The binder covers a helical surface of its target, ATP synthase archaeal subunit H from Chloroflexota. This surface is rich in glutamate, with basic residues and small hydrophobic patches among the acids. The binder is an antibody Fv, made of a heavy and a light variable domain. All structures and binding outcomes here come from computation, and none is measured.

Target sequence: MKNVTSNIENLEIEAEKSLDAARAKANEILAEANKKNQELLSSPLSFDDVKAEGQKIIEKADKEAEEEVNKAKKQAEVIRSGNVKKVDEIIDRMVKLVTGA

Starting binder: VH: DVKLQESGGGSVKLGGSLKLSCVVSGFVFRFWWMSWVRQTPEKRLELVAVINEGGSDTYYPDNVKGRFTISRDNAENTLYLQMSSLKSEDTALYYCARTSIYSMSMDYWGQGTSVTVSS VL: DIQLTQSPASLAVSLGQRATISCRASQSIEEYGIHRFHWYQHKPGQPPKLLIKYVSHLFSGVPARFSGSGSGTDFTLNIHPVEEEDTATYYCQHYRDDRVTFGGGTKLEIK

Structure prediction before any mutation:
């Protein structure tokens, strides 16, 4: 009983840490892309070509950042839904023990 | 560096309205839940409103529900609190805070903006 | 709603000693085997800062001299050894049944 509920709490803590880490990684991805874009915009090259390349870099970084966060969200929700099932199973066993059902 | 800056506070009469803003930087705003928390003159902290990443889900405790509206503009990295039908108990220092979804812990807060409701 | 009562309301502790702050909930804050209970530090003129998540897990960058413990209704924040910069008001917070409540605060002064 205590070991199961302690494991459930640790799983949620780990899921939240993983999600927050994914958000921090997304920030790094976008910060690096913005830095590259600013370096391109300071170039003496054609402004139209430089602008288009910078937009592609930002769009790629946006997609990568979204994927990181969404992946972490899905993993966290799998952990959470599993925890609810484990708690329900414990309650069902305790009810059966008390009632003989 | 994570930064949150509230603004829009001031003095307002009973029954009046006021809109607070919180501009953020140093993190990707659109990936985070956000909250408004107030500190009363008695130094109590009270949750006022919560909003998810896209603004599709909001939460309010009973004492402000129907009078306060939390919203966000992810393109402008700005969180809002529209307050109406203000009461004397709404006098407080209002903070915005970055919020974690499962724990509802608030890891970064602004310095707050003061709201005084007087007769 | 679950109410959090902090004690003492204020305390003064000598430099290098232990400060112990209590937070008691009016009913158990455990939900599905999880205690969503956190501690904050609020220094004058600064934003509040998250210290501890989930009863005992130090937030990033928080010194190891801060620790938390407890379960059910009784929770404790310990600071050992106490340093000059620890002068602040400390708040507990819970999240259960879609409700968030903070404790009334405990003011710590360093002698």
């Amino acid at each position: 009983m205590k070991n199961v509920t302690s494991n459930i709490e640790n799983l949620e803590i780990e899921a939240e840490k993983s999600l927050d880490a994914a958000r921090a990684k997304a920030n790094e991805i976008l910060a690096e892309a913005n830095k590259k874009n600013q370096e391109l915009l300071s170039s003496p090259l054609s402004f139209d070509d430089v602008k288009a390349e910078g937009q592609k870099i930002i769009e790629k970084a946006d997609k990568e950042a979204e994927e990181e966060v969404n992946k972490a969200k899905k993993q966290a929700e799998v952990i959470r839904s599993g925890n609810v099932k484990k708690v329900d199973e414990i309650i069902d066993r305790m009810v059966k023990l008390v009632t003989g059902a | 560096d994570v930064k949150l800056q509230e603004s829009g506070g001031g003095s307002v009469k009973l029954g009046g309205s006021l809109k607070l803003s919180c501009v953020v930087s140093g993190f990707v705003f659109r990936f985070w839940w956000m909250s408004w928390v107030r500190q009363t003159p008695e130094k109590r902290l009270e949750l006022v409103a919560v909003i998810n990443e896209g603004g599709s889900d909001t939460y309010y405790p009973d004492n402000v529900k129907g009078r306060f509206t939390i919203s966000r503009d992810n393109a402008e990295n700005t969180l809002y609190l529209q307050m109406s039908s203000l009461k004397s108990e709404d006098t407080a220092l209002y903070y915005c805070a970055r919020t974690s979804i499962y724990s509802m812990s608030m890891d970064y807060w602004g310095q707050g903006t003061s709201v005084t409701v007087s007769s | 709603d679950i109410q959090l009562t902090q004690s003492p309301a204020s305390l003064a502790v000598s430099l290098g000693q232990r400060a112990t702050i209590s937070c008691r909930a009016s009913q158990s804050i455990e939900e599905y085997g999880i205690h969503r209970f956190h501690w904050y530090q609020h220094k004058p003129g600064q934003p509040p800062k998250l210290l501890i998540k989930y009863v005992s897990h130090l937030f990033s960058g928080v010194p190891a001299r801060f620790s938390g413990s407890g379960s059910g209704t009784d929770f404790t924040l310990n600071i050992h050894p106490v340093e000059e910069e620890d002068t602040a008001t400390y708040y507990c917070q819970h999240y259960r049944d879609d409700r968030v409540t903070f404790g009334g605060g405990t003011k710590l002064e360093i002698k």

Binder residues carry the prefix H: for the heavy chain or L: for the light chain, and target residues have no prefix. Numbering runs sequentially along each chain and follows no antibody scheme.

In the starting model, the light chain lies over the stretch from I8 to E16. CDR-H3 meets E12 and E16 and reaches across to A76, E77 and R80. CDR-H1 and CDR-H2 cover D20 to L30 and D62 to K73. Each variant is compared with the parent sequence, meaning the best design so far.

## Variant 1: H:R30M, L:Y32M and L:I34L

With H:R30M, L:Y32M and L:I34L together, the binder is predicted to hold the target far more loosely. In the parent sequence, H:R30 of CDR-H1 forms salt bridges with D62 and E66, while in CDR-L1, L:Y32 rests against V87 and L:I34 against I8, E9 and E12. The variant has no reliable modelled placement. Methionine cannot replace arginine's charge, which may matter, but the loss cannot be assigned to any one mutation.

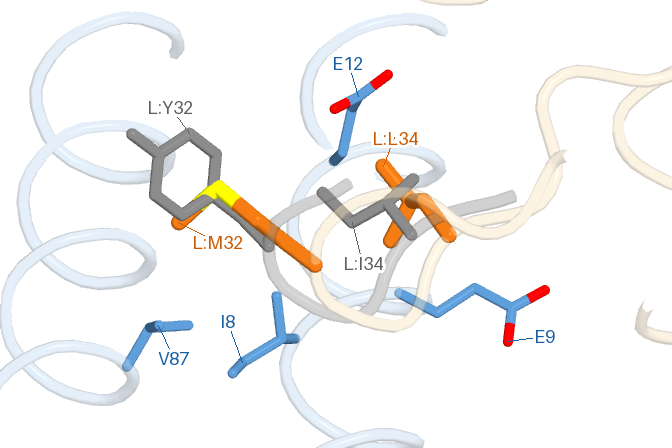
L:I34L and L:Y32M near I8, E9, E12 and V87, with old side chains in gray, new ones in orange and target residues in blue. Each close-up shows one of several predicted models, with close polar atoms joined by dashes; the text goes by what most predictions agree on, which may be fewer bonds.

## Variant 2: L:Y32D

L:Y32D on its own raises the predicted affinity. The tyrosine's contact with V87 disappears, and the small, charged aspartate only grazes I8. These contacts do not explain the gain, though they suggest that the ring is dispensable. The variant becomes the parent sequence.

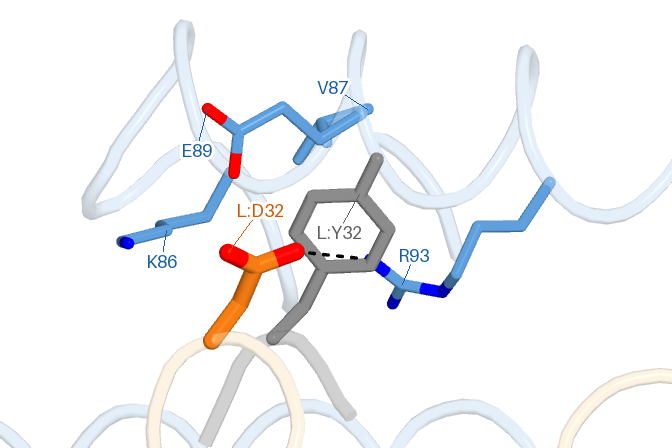
L:Y32D with target residues K86, V87, E89 and R93.

## Variant 3: L:R36S

In the L:R36S variant, predicted recognition of the target is far poorer. L:R36 of CDR-L1 forms a salt bridge with E12. Serine is short and neutral, and the variant cannot be placed on the target with confidence. We can infer that this charge pair helps anchor the light chain.

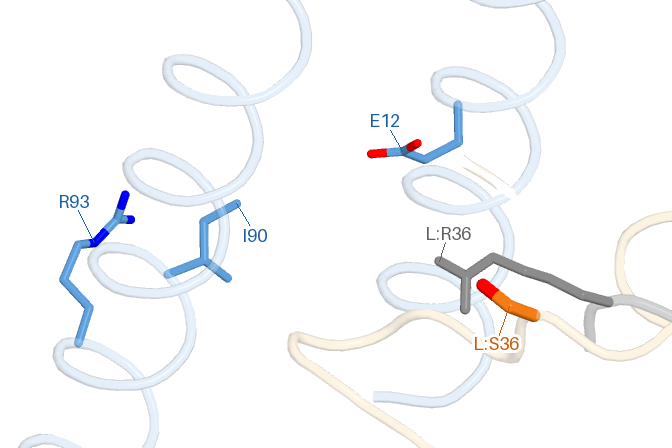
L:R36S with target residues E12, I90 and R93.

## Variant 4: H:Y102I

The binder with H:Y102I is a weaker predicted hit than the parent sequence. This CDR-H3 tyrosine lies against E12, A15, E16 and R80, and its backbone hydrogen-bonds to E16. Isoleucine keeps the packing with E12, A15 and E16 but loses R80 and the backbone bond. Nearby, H:S103 loses its backbone bond to E16, while H:S100 gains a hydrogen bond there. A compact aliphatic side chain seems to fill this site less well than the ring.

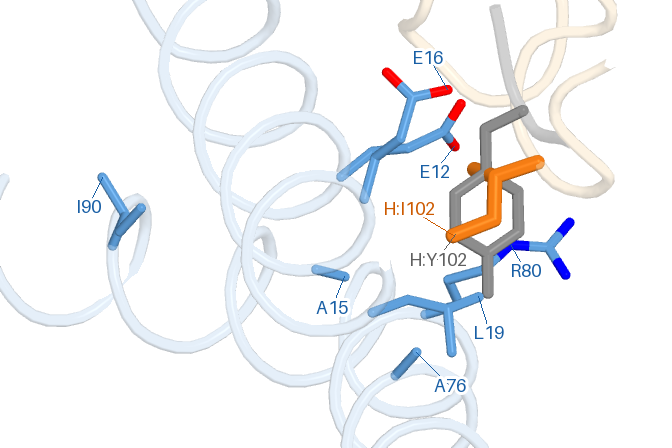
H:Y102I among E12, A15, E16, L19, A76 and R80.

## Variant 5: H:S103G

H:S103G leaves the predicted stability of the complex about unchanged. This CDR-H3 serine hydrogen-bonds to E16 through both backbone and side chain, and glycine keeps only the backbone bond. H:Y102 also loses its backbone bond to E16, but H:S100 and L:Y54 gain hydrogen bonds to that glutamate and may compensate. The parent sequence stays.

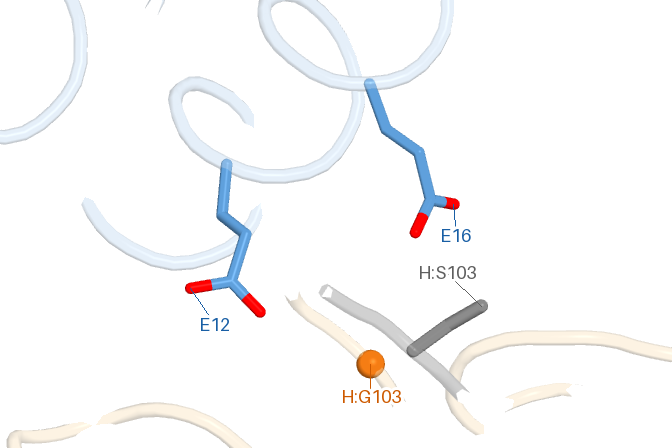
H:S103G beside E12 and E16.

## Variant 6: H:S100N, H:M104Y and L:Y95M

With H:S100N, H:M104Y and L:Y95M, the binder appears in the model to bind about as tightly as before. Asparagine at H:100 in CDR-H3 leans on E16 as serine does. H:104 in the same loop and L:95 in CDR-L3 have no lasting target contact before or after. As in variant 5, the salt bridge from H:E53 to R23 goes without an evident net cost. None of these mutations is kept.

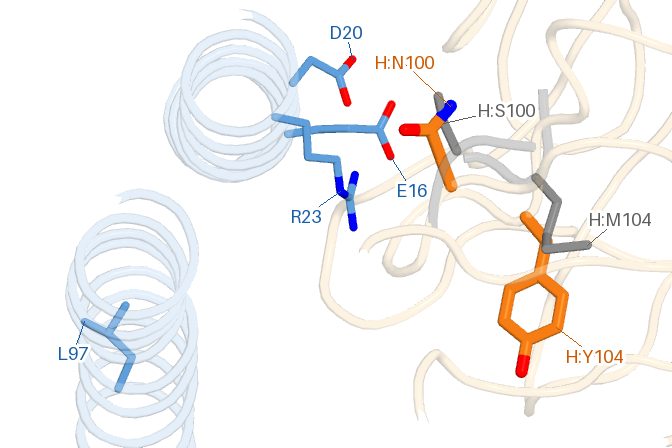
H:S100N and H:M104Y with target residues E16, D20, R23 and L97.

## Variant 7: L:R36D

For L:R36D, the prediction is much looser binding. Aspartate puts a negative charge where arginine pairs with E12, and no dependable bound structure emerges. Repulsion may contribute, but neutral serine also fares very badly here, so the simplest shared explanation is the missing salt bridge.

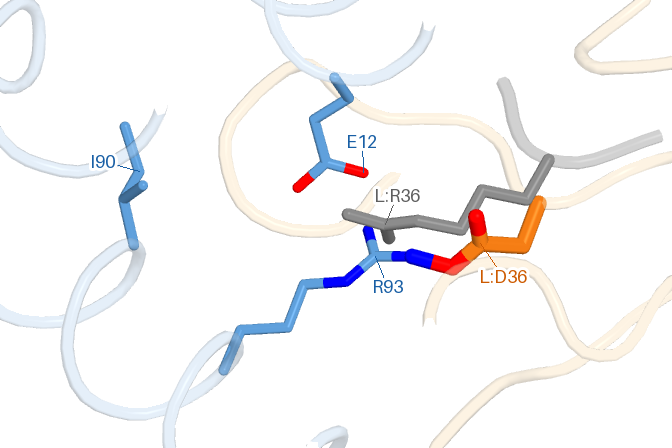
L:R36D with target residues E12, I90 and R93.

## Variant 8: H:E53L, L:D32T and L:D98Q

Combining H:E53L, L:D32T and L:D98Q lowers the predicted affinity sharply. H:E53 of CDR-H2 pairs with R23 and K73, L:D32 just brushes I8, and L:D98 of CDR-L3 makes no persistent contact. The variant's position on the target is uncertain. Placing leucine beside those basic residues is a plausible cause, though the light-chain mutations may share the responsibility.

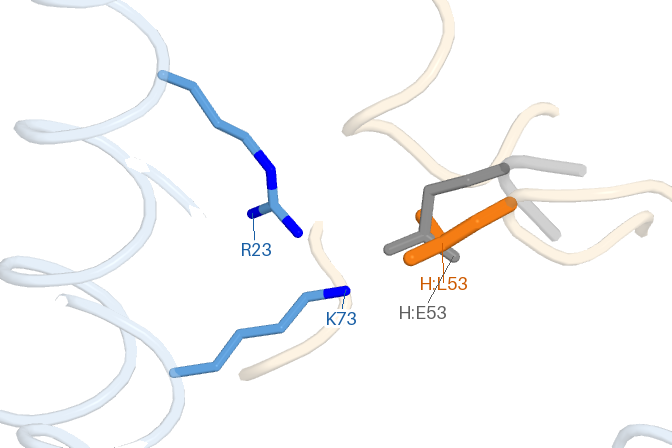
H:E53L near R23 and K73, with the variant superimposed on the earlier design's pose.

## Variant 9: H:Y102W and L:R36L

In the variant with H:Y102W and L:R36L, modelled recognition is much poorer. Both original side chains meet E12, the tyrosine by packing and the arginine by charge, and the variant finds no convincing placement. Because losing L:R36 is already very costly alone, we cannot tell whether tryptophan suits H:102.

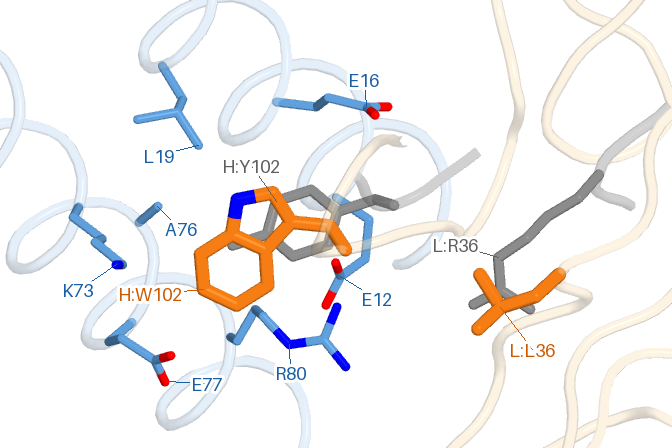
H:Y102W and L:R36L among E12, E16, L19, K73, A76, E77 and R80.

## Variant 10: H:Y59W

The binder with H:Y59W is predicted to be comparable to the parent sequence. Neither ring at this CDR-H2 position makes sustained contact with the target, which probably explains why the added bulk matters so little. Tyrosine is retained.

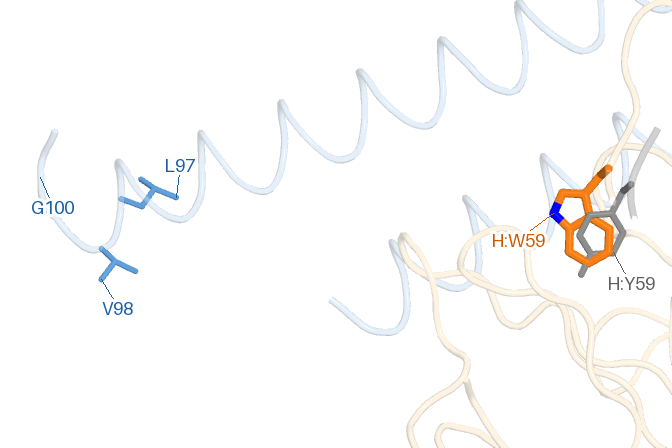
H:Y59W with target residues L97, V98 and G100.

## Variant 11: H:V28Q, L:R36H and L:D98W

Together, H:V28Q, L:R36H and L:D98W strongly destabilize the predicted complex. Glutamine at H:28 in CDR-H1 keeps valine's contacts with N27 and L30 and adds a hydrogen bond to N27. L:98 still has no regular contact. Histidine at L:36, usually uncharged, offers E12 a hydrogen bond in place of the salt bridge. The earlier single mutations make this exchange the likeliest cause, and suggest that a hydrogen bond cannot stand in for the charge.

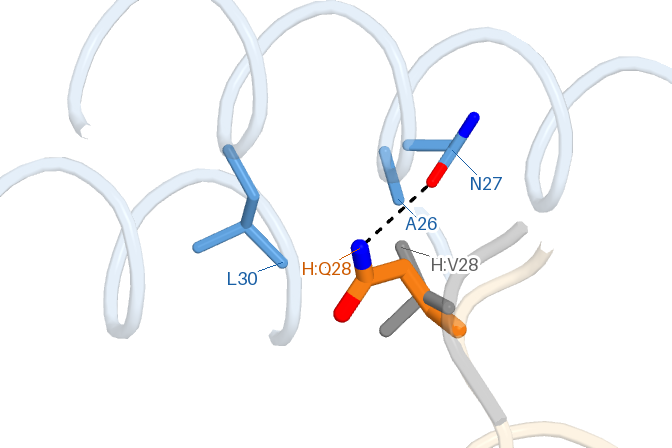
H:V28Q beside A26, N27 and L30.

## Variant 12: L:Y54L

With L:Y54L, the binder is expected to bind far less tightly. This CDR-L2 tyrosine sits against E12 and I13 and hydrogen-bonds to E12. Leucine keeps the packing but has no hydroxyl to make the bond. The surroundings shift too: L:H57 gains contact with N10 and L:K53 with I13, while H:S100 loses its packing with E16 and H:Y102 with A15. Hydrophobic contact alone seems insufficient at this position.

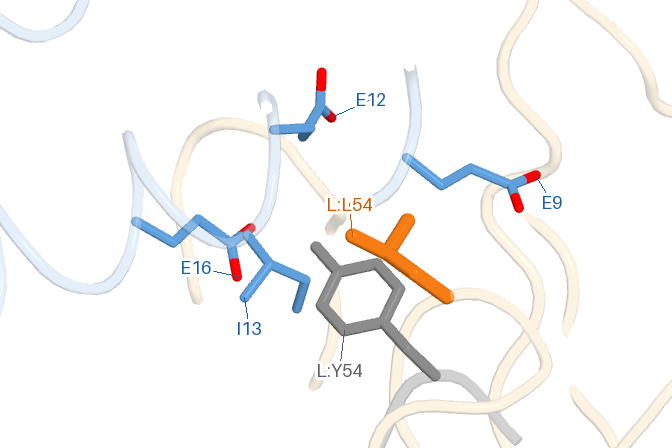
L:Y54L among E9, E12, I13 and E16.

## Variant 13: H:E53D and H:S100G

The pair H:E53D and H:S100G gives tighter predicted binding. The shorter aspartate keeps the salt bridge with K73 and gives up the one with R23. Glycine at H:100 hardly reaches E16, but the backbone of neighboring H:I101 now hydrogen-bonds to it. Glycine's flexibility may let CDR-H3 settle more favorably, although neither mutation is tested alone. Both enter the parent sequence.

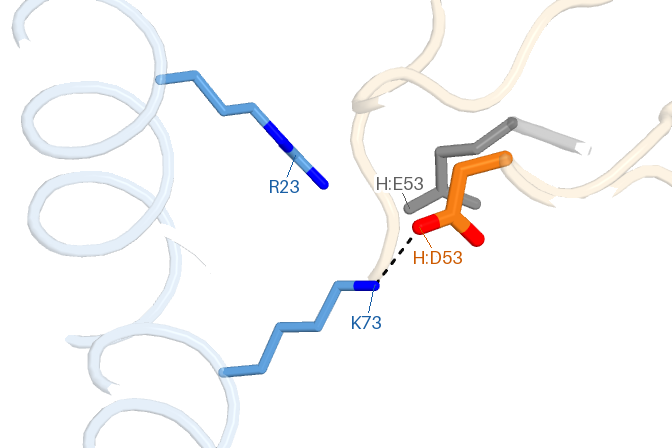
H:E53D beside R23 and K73.

## Variant 14: H:G26Q and H:F31L

H:G26Q with H:F31L lowers the predicted affinity. H:26 only skims N27, whether glycine or glutamine. H:F31 of CDR-H1 spreads across R23, A26, A65, E66 and V69. Leucine keeps the backbone hydrogen bond to R23 and touches R23 and V69, but loses the rest. The reduced coverage is the likelier cause, although an effect of replacing the glycine cannot be excluded.

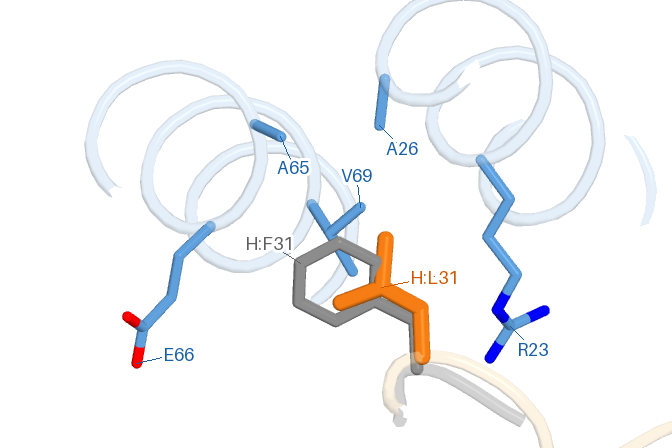
H:F31L among R23, A26, A65, E66 and V69.

## Variant 15: L:I34S

In the L:I34S variant, the model shows poorer recognition. Isoleucine nestles against I8, E9 and E12, whereas serine trades that packing for a hydrogen bond to E12. Glutamates have nonpolar stems as well as charged tips, and covering those stems and I8 appears to be worth more than the new bond.

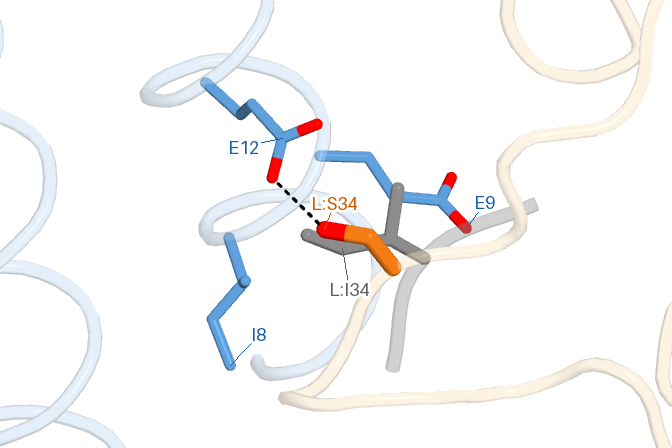
L:I34S beside I8, E9 and E12.

## Variant 16: H:I101T, L:E30D and L:V55T

The binder with H:I101T, L:E30D and L:V55T is a stronger predicted hit than the parent sequence. Threonine at H:101 keeps the backbone bond to E16, adds contact with L19 and hydrogen-bonds to R23. Its methyl and hydroxyl suit such a mixed site. L:30 in CDR-L1 loses a faint contact with T5, and L:55 in CDR-L2 remains without a stable one. Elsewhere, L:Y54 gains packing with E9 and H:F31 loses packing with R23. The contacts point to H:T101, but the gain belongs to the set, and all three mutations are carried forward.

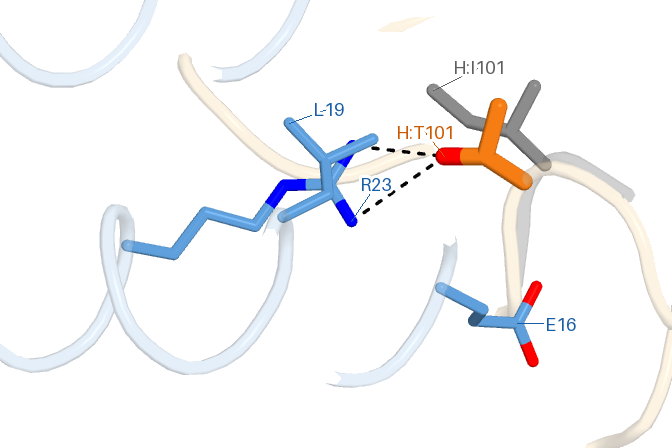
H:I101T beside E16, L19 and R23.

## Variant 17: H:Y102T

H:Y102T greatly destabilizes the modelled complex. In the current parent sequence, the tyrosine spans E12, A15, E16, A76 and R80 and hydrogen-bonds to E77. Threonine keeps E12, R80 and the backbone bond to E16 but loses the other contacts, and H:T101 slips off L19. Like isoleucine, it is probably too short to span the site, despite having a hydroxyl.

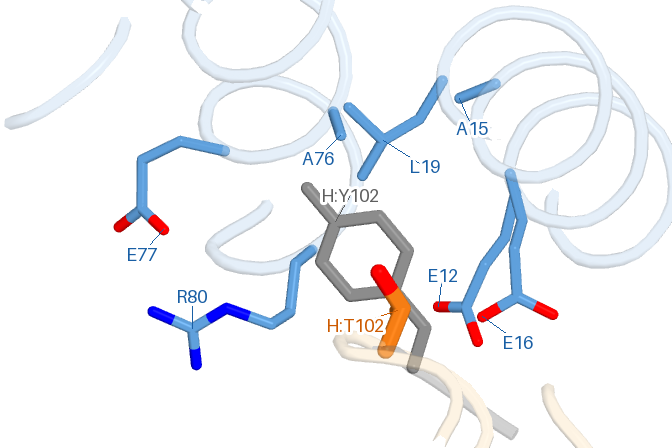
H:Y102T among E12, A15, E16, L19, A76, E77 and R80.

## Variant 18: H:G100L, H:T101V and H:Y102S

With H:G100L, H:T101V and H:Y102S, the binder is predicted to bind much less tightly. These mutations add bulk beside E16, remove the hydroxyl available to R23, and take away the ring that reaches A76 and E77. No trustworthy bound arrangement results. Losing the tyrosine could be enough, given variants 4 and 17, but the effects are not separated.

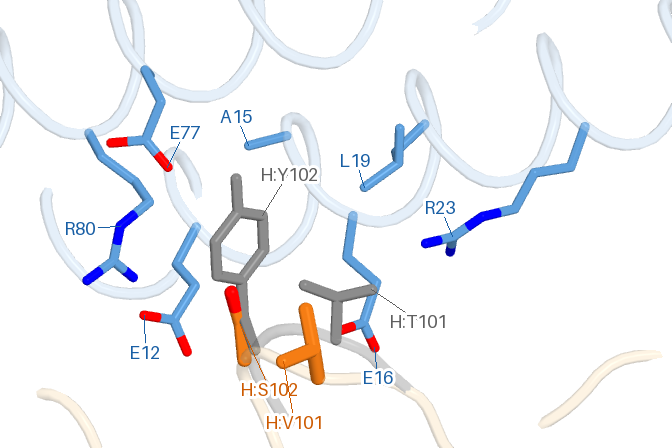
H:Y102S and H:T101V near E12, E16, L19, R23, E77 and R80, with the variant superimposed on the earlier design's pose.

## What the target wants

The best design is variant 16, which carries H:E53D, H:S100G, H:I101T, L:E30D, L:Y32D and L:V55T. It is predicted to bind far better than the starting binder, and its interface is modelled with confidence.

Final binder: VH: DVKLQESGGGSVKLGGSLKLSCVVSGFVFRFWWMSWVRQTPEKRLELVAVINDGGSDTYYPDNVKGRFTISRDNAENTLYLQMSSLKSEDTALYYCARTGTYSMSMDYWGQGTSVTVSS VL: DIQLTQSPASLAVSLGQRATISCRASQSIDEDGIHRFHWYQHKPGQPPKLLIKYTSHLFSGVPARFSGSGSGTDFTLNIHPVEEEDTATYYCQHYRDDRVTFGGGTKLEIK

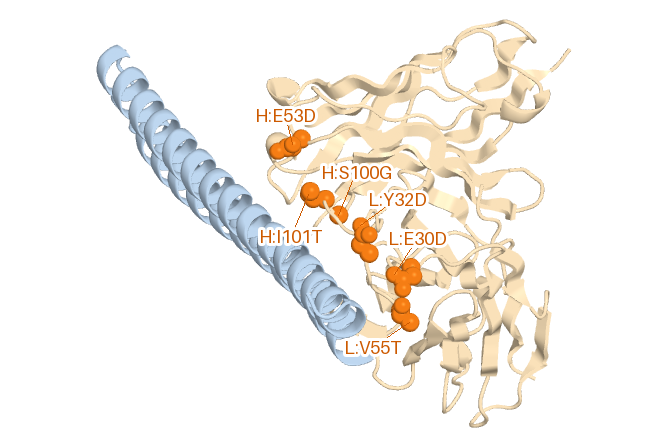
The whole final complex, with the target in pale blue, the binder in pale orange and the side chains that differ from the start as orange spheres.

The predictions favor a binder built around E12 and E16. The clearest preferences are arginine at L:36 to pair with E12, tyrosine at L:54 to cover and hydrogen-bond to it, and tyrosine at H:102 to reach from there to A76, E77 and R80. A hydrophobic side chain at L:34 suits the patch beside I8. E16 is held by the CDR-H3 backbone and a salt bridge from the framework residue L:K53. Aspartate is preferred to tyrosine at L:32, for reasons the contacts leave open.

Evidence from combined mutations is less certain. It favors glycine at H:100, threonine at H:101 between L19 and R23, an acid at H:53 facing K73, phenylalanine at H:31 over A26, A65 and V69, and arginine at H:30 beside D62 and E66. The mutations tried at H:59, H:103, H:104 and L:95 make little predicted difference.

The predictions argue against removing the positive charge at L:36, replacing the central tyrosines with smaller side chains, or giving up the packing at L:34 for a hydrogen bond.